# Designing a minibinder against a gammaproteobacterial CBS domain protein

The target is a CBS domain-containing protein from Gammaproteobacteria.

Target sequence: MHDIPIDHVMTPDPATVSPQSSAAEARRLLDSNVINHLPVVEDGRLVGILSSSDFLKLHLLDGKLPIFADATVSQIMETKVIVLRETSTLLDAAEKLSIGGFHALPVVDRKKRLVGMVTSSDLIGELVSRLDGQRAG

Starting binder: MSRRRRRKIRRTRRLIRRAEAMHAAGAKGPYEPEDEDGINYLYTGPDAFPRAIRDAKERLARLEAQQ

This is the structural model for those sequences.
């Protein structure tokens, strides 16, 4: 089970935004996703990540400082990003997510291009599927 | 001071020196420091190396202060 390649579990071609996109556009995409994280991509490469908490901070300040309506993704994104590699396994993903404080990991190739996302929900779904198979079998 | 903590100090110093050499040679990022323990981070943006170096120096200072 721990040898399962990450591409069997990950969501390929996840929803992304560009660093030049507006924060408002990115917020709408986050609101519509199952996960609380949105990878930021430029020319196929991972350049950052947004979380719901990045927008929560912006909402609190927006009531006091009216200028944040024009904010871009690059101005609020996190640029120190926990990642998985294309060669990672399900166990690698589970170990990183089990530390807590985040629910999604981008998967990148050797050139740091985004190839997928893994969420806690993806892992739970995979575990449920395998456990149901054991019960049925 | 434990043997494990001294090893972490030596590794952190080595990582800092490597990152400084890469930065001095003109590397811009993205940068993923080699890490034998812990969480792997990808640093992006034009300040990837300075930020990775700063974070590693802060970690080193904390390790040294625990002696």
């Amino acid at each position: 089970m721990h040898d399962i390649p990450i591409d069997h579990v990950m969501t390929p071609d996840p929803a992304t935004v560009s660093p030049q996109s507006s924060a408002a556009e990115a917020r709408r995409l986050l609101d519509s996703n199952v996960i609380n994280h949105l990878p930021v991509v430029e020319d196929g490469r991972l350049v950052g990540i947004l979380s719901s908490s990045d927008f929560l901070k912006l909402h609190l300040l927006d009531g006091k400082l009216p200028i944040f309506a024009d904010a871009t993704v690059s101005q609020i994104m996190e640029t120190k990003v926990i990642v998985l590699r294309e060669t990672s396994t399900l166990l690698d993903a589970a170990e990183k997510l089990s530390i807590g404080g985040f629910h999604a990991l981008p998967v990148v190739d050797r050139k740091k291009r985004l190839v997928g996302m893994v969420t806690s929900s993806d892992l739970i779904g995979e575990l449920v599927s395998r456990l149901d198979g054991q019960r049925a079998g | 001071m434990s043997r494990r903590r001294r090893r972490k100090i030596r590794r952190t110093r080595r990582l800092i020196r490597r990152a400084e050499a890469m930065h001095a040679a003109g590397a811009k990022g993205p940068y993923e420091p080699e890490d034998e323990d812990g969480i792997n981070y990808l640093y992006t943006g034009p300040d990837a190396f300075p930020r990775a170096i700063r974070d590693a120096k802060e970690r080193l200072a904390r390790l040294e202060a625990q002696q």

All structures here are computed, and each shift in binding is a model's prediction about the interface, not a measurement.

## The loop and strand along the target's edge

Q: Binder E32, in a loop, forms salt bridges with target R85 and K112. What does E32Y do?

A: Computed binding goes up, and this mutant becomes the incumbent, the design on which later changes are made. Y32 gives up the salt bridges, lies against target K112 and hydrogen-bonds to the backbone of target L46. Nearby, binder I39 reaches target K96, while binder L42 shifts from target V83 and K112 to L46 and V47. Exposed salt bridges often contribute little, so covering the lysine's hydrocarbon stem may be worth more.

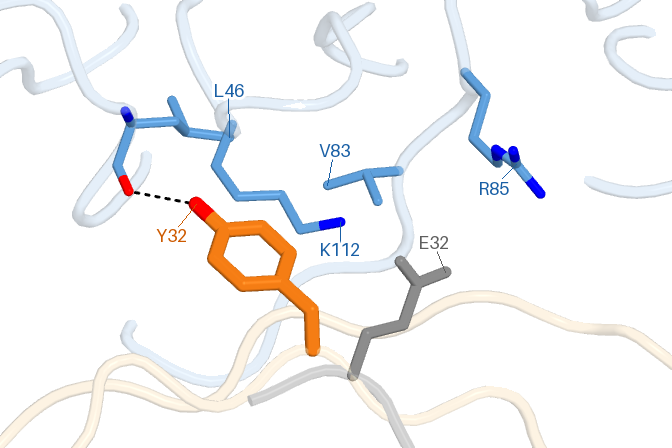
E32Y near target L46, V83, R85 and K112, with the old side chain gray, the new one orange and target residues blue. Throughout, dashed lines are the polar contacts of just the one model drawn; the text counts only contacts that most of the models share.

Q: Binder N40, just before the strand, makes a backbone hydrogen bond with target V83. How does N40Q fare?

A: It falls far behind in the prediction. The binder adopts another pose, with Q40 bonding to the backbones of target V81 and V83 and touching I82. The rearrangement may cost more than these contacts return.

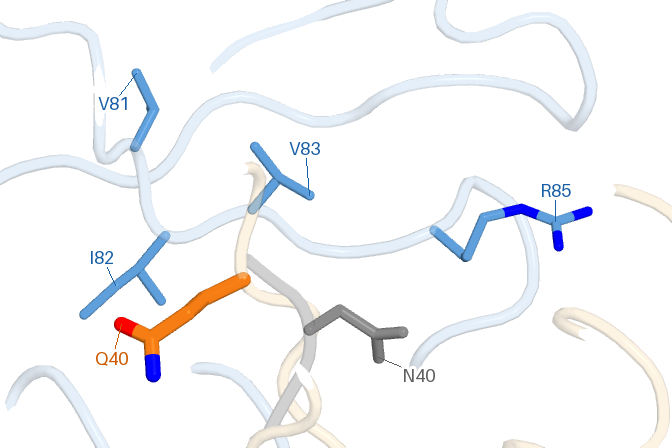
N40Q with target V81, I82, V83 and R85.

Q: On the binder's strand, Y41 rests against target K80 and I82. What follows from Y41R?

A: A large predicted loss. The model cannot place the binder reliably. Arginine probably replaces the ring's flat surface poorly, and it brings positive charge next to a lysine.

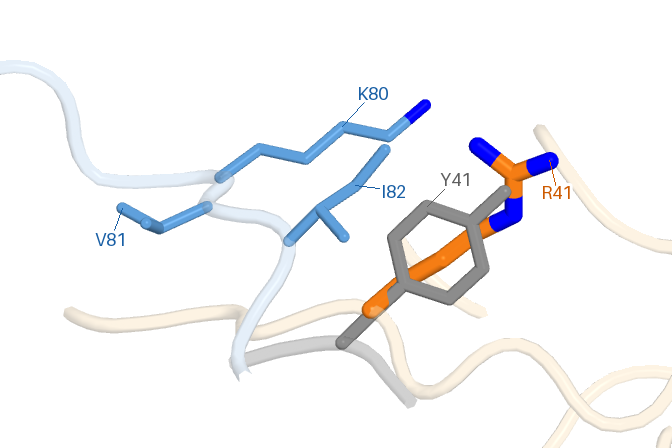
Y41R, overlaid on the earlier pose, with target K80, V81 and I82.

Q: Binder Y43 also leans on target K80. What about Y43R?

A: Computed binding drops sharply, again with no trustworthy pose. Lost ring contact and repulsion from the lysine are both plausible causes.

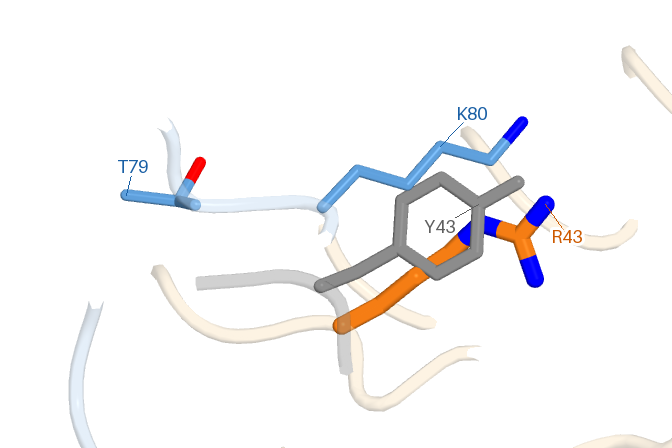
Y43R beside target T79 and K80.

Q: Binder Y32 touches target K112 and bonds to the L46 backbone. What happens when Y32F removes its hydroxyl?

A: The prediction is essentially level, and the incumbent keeps Y32. F32 retains the K112 contact without the hydrogen bond, suggesting that the ring matters more than the hydroxyl.

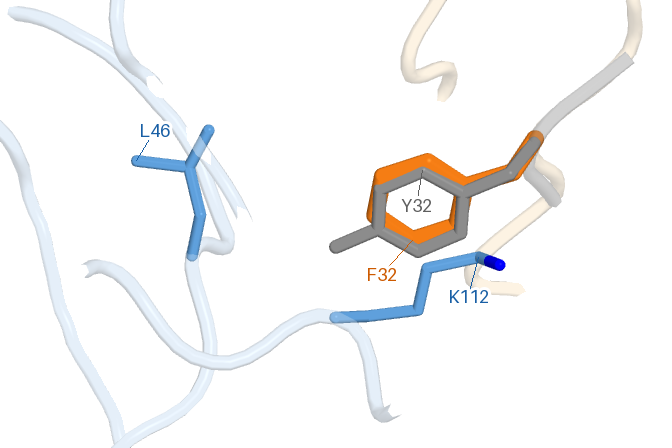
Y32F with target L46 and K112.

Q: Binder L42 touches target L46 and V47 and pairs its backbone with V81. Binder T44 sits against target V47, bonds to its backbone and pairs with the T79 backbone. How does L42I/T44V do?

A: It comes out far behind in the prediction. Backbone pairing survives, but I42 trades target V47 for V83. V44 touches target V47 and T79 yet has no hydroxyl to bond with V47. Either change could be responsible.

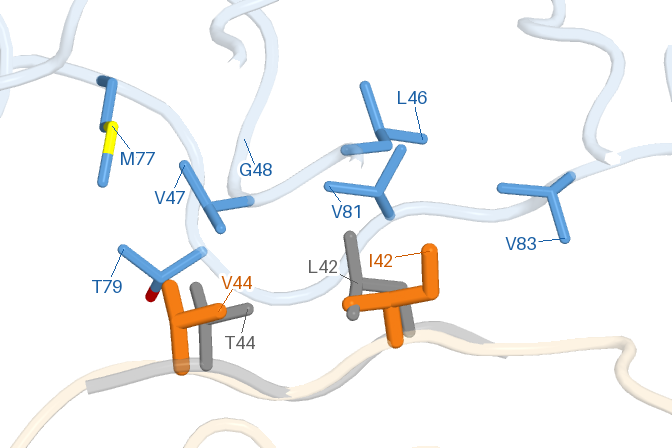
L42I/T44V among target L46, V47, G48, M77, T79, V81 and V83.

Q: Binder G29 has no lasting target contact, while Y32 meets target L46 and K112. What does G29S/Y32E bring?

A: Computed binding goes down steeply. E32 recovers its salt bridges to target R85 and K112, and S29 stays out of contact. Binder I39 loses target K96, and L42 exchanges target V47 for K112. Undoing the tyrosine probably hurts, and serine may also restrict a loop shape that glycine allows.

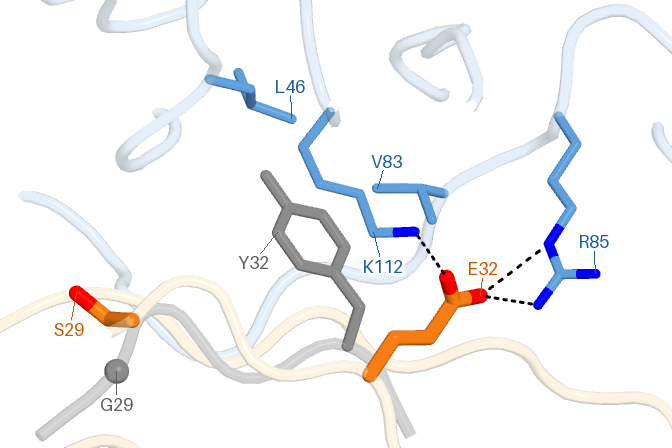
G29S/Y32E with target L46, V83, R85 and K112.

Q: M22, in the binder's first helix, has no lasting target contact. What if M22R/Y32E replaces it along with the tyrosine at target L46 and K112?

A: The result is a predicted loss, though a smaller one. R22 stays clear of the target, while E32 forms the same salt bridges and touches K112. Binder I39 and L42 shift as before, and binder G38 and T44 gain hydrogen bonds to target K96 and T79. Both reversions fit a preference for a nonpolar surface at position 32, though neither isolates it.

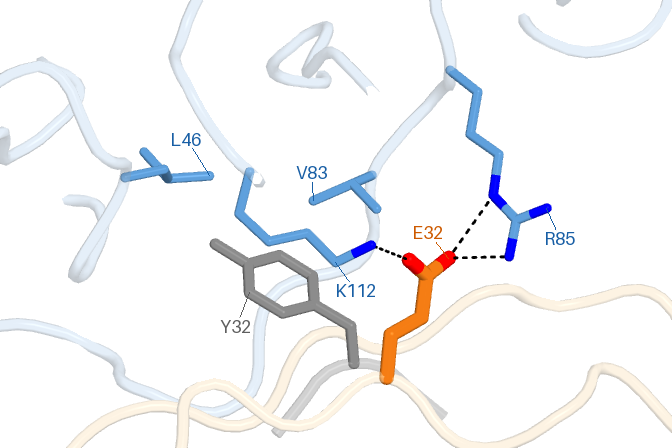
Y32E beside target L46, V83, R85 and K112.

Q: Binder N40 bonds to the backbone of target V83, and T44 to those of V47 and T79. Where does N40H/T44Q land?

A: Behind the incumbent in the prediction. The pose changes: H40 pairs with target V81 and V83 and touches I82, while Q44 moves to target L91 and D92. Losing the threonine's anchoring may contribute, but N40Q alone also moved the binder.

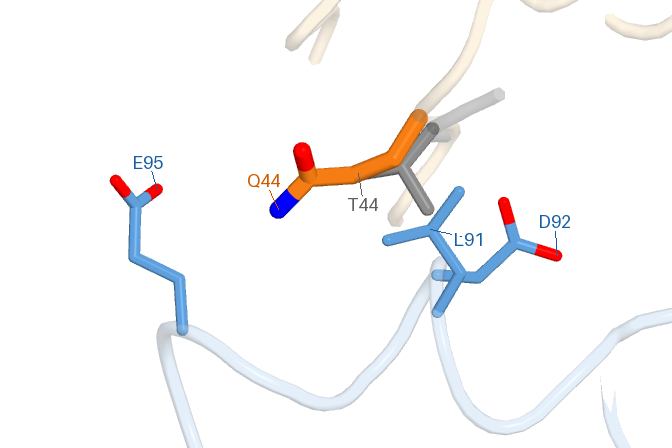
T44Q near target L91, D92 and E95, with the earlier binder overlaid on the new pose.

Q: Binder Y32 contacts target L46 and K112, while loop residue E36 has no regular partner on the target. What is the effect of Y32M/E36A?

A: A predicted gain, making this mutant the incumbent. M32 drops the L46 hydrogen bond and nestles against target V83, V108 and K112, while A36 remains out of contact. Binder P30 and L42 also pick up target K112, though L42 loses V47. Flexible methionine may fit this nonpolar patch better than a ring, but E36A could share the credit.

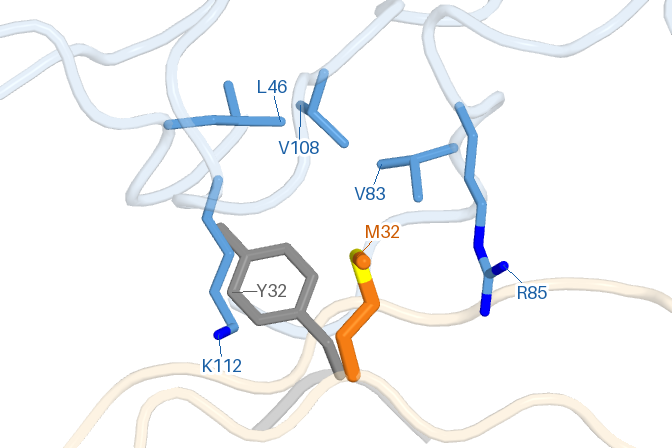
Y32M with target L46, V83, R85, V108 and K112.

## The second helix and the loop contacts

Q: R51, in the binder's second helix, hydrogen-bonds to target T79. How does R51Q compare?

A: Computed binding goes down. Q51 keeps no stable target contact, although binder T44 gains a bond to the T79 backbone. Glutamine is probably too short to span the gap.

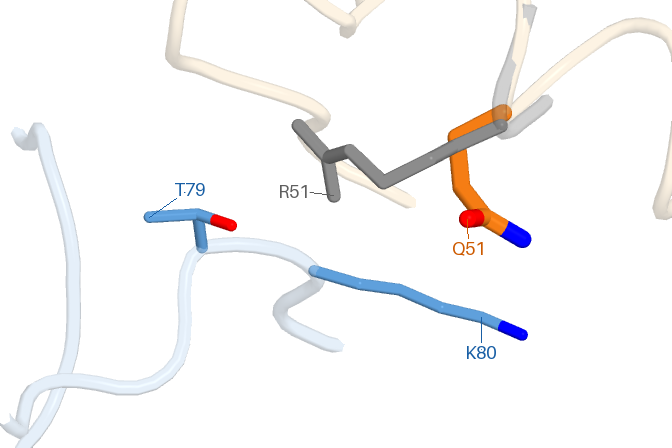
R51Q near target T79 and K80.

Q: Binder I39 sits against target I82, K96 and I99. What comes of its isomer, in I39L?

A: The predicted loss is large. L39 keeps target K96 and I99 but loses I82. The two side chains branch at different carbons, so shape seems to matter here beyond hydrophobicity.

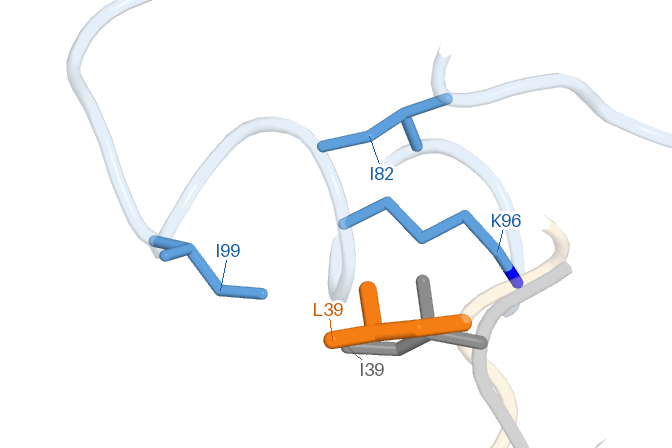
I39L with target I82, K96 and I99.

Q: Binder P30 lies against target K112. What does P30N do?

A: It comes out behind in the prediction. N30 only grazes target L46 and K112. Proline likely offers both a nonpolar face and a stiffer loop.

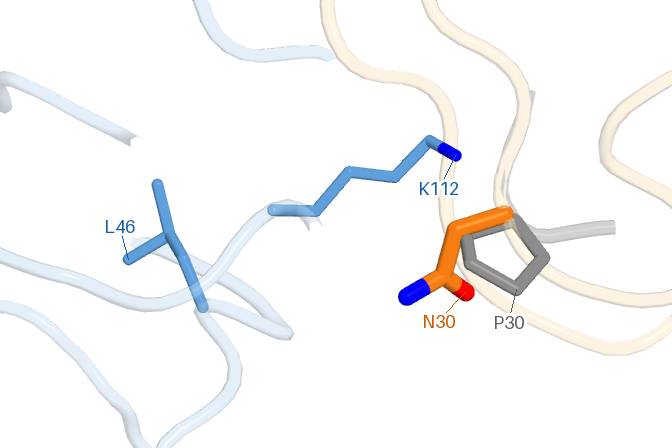
P30N beside target L46 and K112.

## Both helices and the strand region

Q: Binder R18 and M22, in the first helix, have no lasting target contacts, and N40 pairs with the backbone of target V83. How does R18E/M22E/N40Q fare?

A: Computed binding goes up, and all three changes enter the incumbent. Q40 keeps the backbone bond and now lies against target V83 and R85, while binder M32 lets go of V83. Neither glutamate engages the target, though they might help by tempering the binder's positive charge. N40Q alone brought a large predicted loss on the earlier incumbent, so its effect appears to depend on the surrounding sequence.

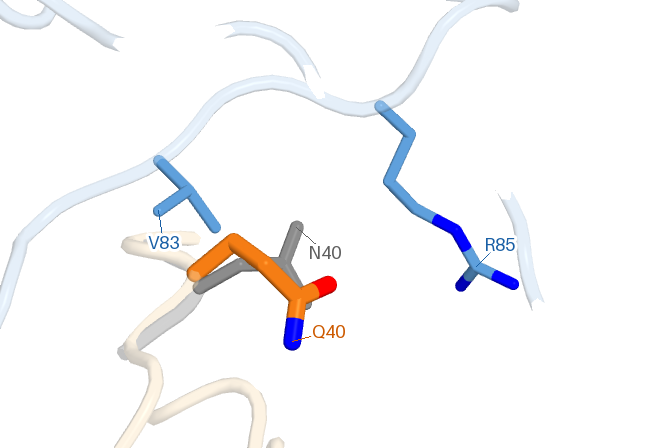
N40Q with target V83 and R85.

Q: Binder Y43 touches target K80, D55 in the second helix forms a salt bridge with that lysine, and T44 holds target V47 and T79. What about Y43W/T44A/D55E?

A: This mutant trails in the prediction. W43 and E55 preserve the K80 interactions. A44 still touches target V47 and pairs with T79 but cannot bond to the V47 backbone. That missing bond is a reasonable suspect, though the changes are not separated.

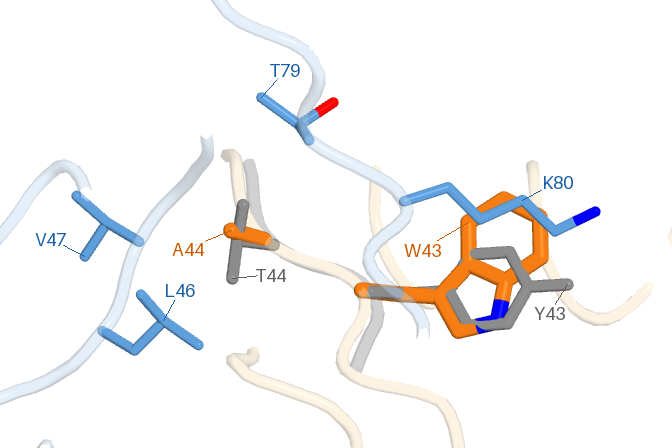
Y43W/T44A with target L46, V47, T79 and K80.

Q: Binder Y41 covers target K80 and I82. Binder L42 touches target L46, V83 and K112 and pairs with V81, and R51 bonds to target T79. What follows from Y41T/L42F/R51A?

A: Computed binding falls a long way, and no dependable pose emerges. The mutant removes a ring, enlarges a contacting side chain and deletes a hydrogen bond, any of which could contribute.

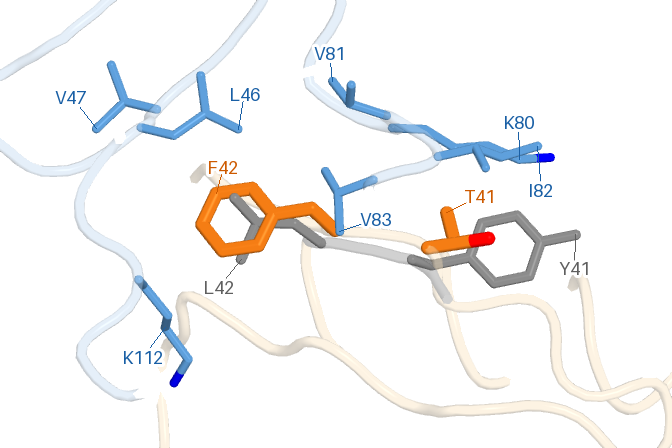
Y41T/L42F among target L46, V47, K80, V81, I82, V83 and K112.

Q: The backbone of binder G38 bonds to target K96, Y43 leans on target K80, and T44 grips target V47 and T79. How does G38W/Y43E/T44I do?

A: It finishes far behind in the prediction, with the binder's placement uncertain. Tryptophan may distort the loop, glutamate lacks the ring and isoleucine lacks the hydroxyl, but the cause cannot be singled out.

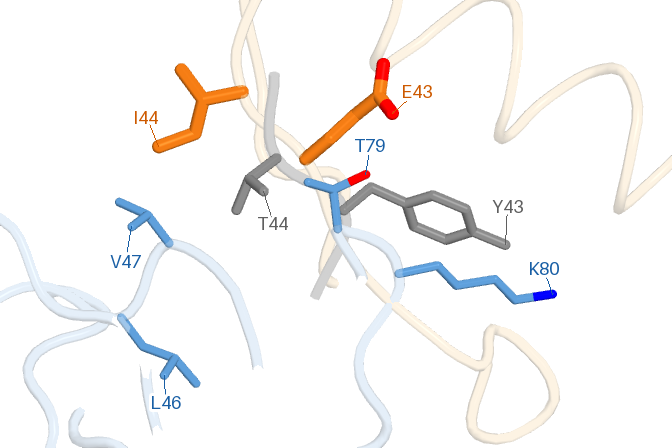
Y43E/T44I, overlaid on the earlier pose, with target L46, V47, T79 and K80.

## What the target wants

The best design carries R18E/M22E/E32M/E36A/N40Q. It comes out far ahead of the start in the prediction, with a confidently modelled interface.

Final binder: MSRRRRRKIRRTRRLIREAEAEHAAGAKGPYMPEDADGIQYLYTGPDAFPRAIRDAKERLARLEAQQ

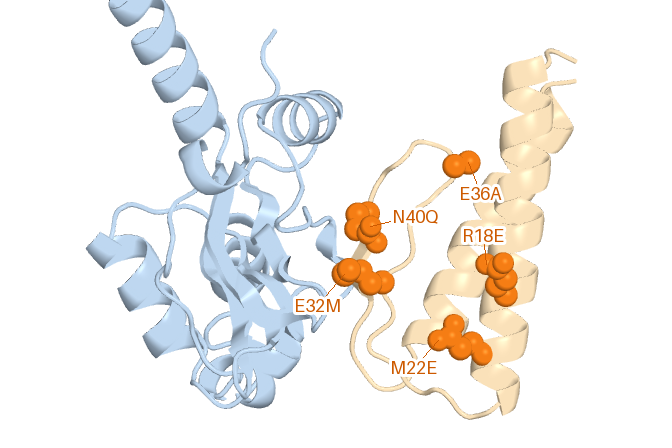
The final complex, with the target pale blue, the binder pale orange and side chains that differ from the start as orange spheres.

The predictions favor a binder that runs along the target's strand edge, with the backbones of binder positions 40, 42 and 44 bonding to target V83, V81 and T79. Around that pairing, they favor I39 against target I82, K96 and I99, and tyrosines at binder 41 and 43 against target K80. Binder L42 and T44 are best retained, with threonine bonding to target V47, although both were only replaced alongside other changes.

Near target K112, the predictions favor binder P30 and a nonpolar side chain at 32, with methionine also reaching target V108. The binder's second helix supplies the long R51 for target T79 and the acidic D55 for K80. Glutamine at binder 40 suits the final sequence but should be rechecked in any other.

The changes to avoid are arginine at binder 41 or 43, leucine at 39, asparagine at 30, glutamine at 51 and probably a return to glutamate at 32.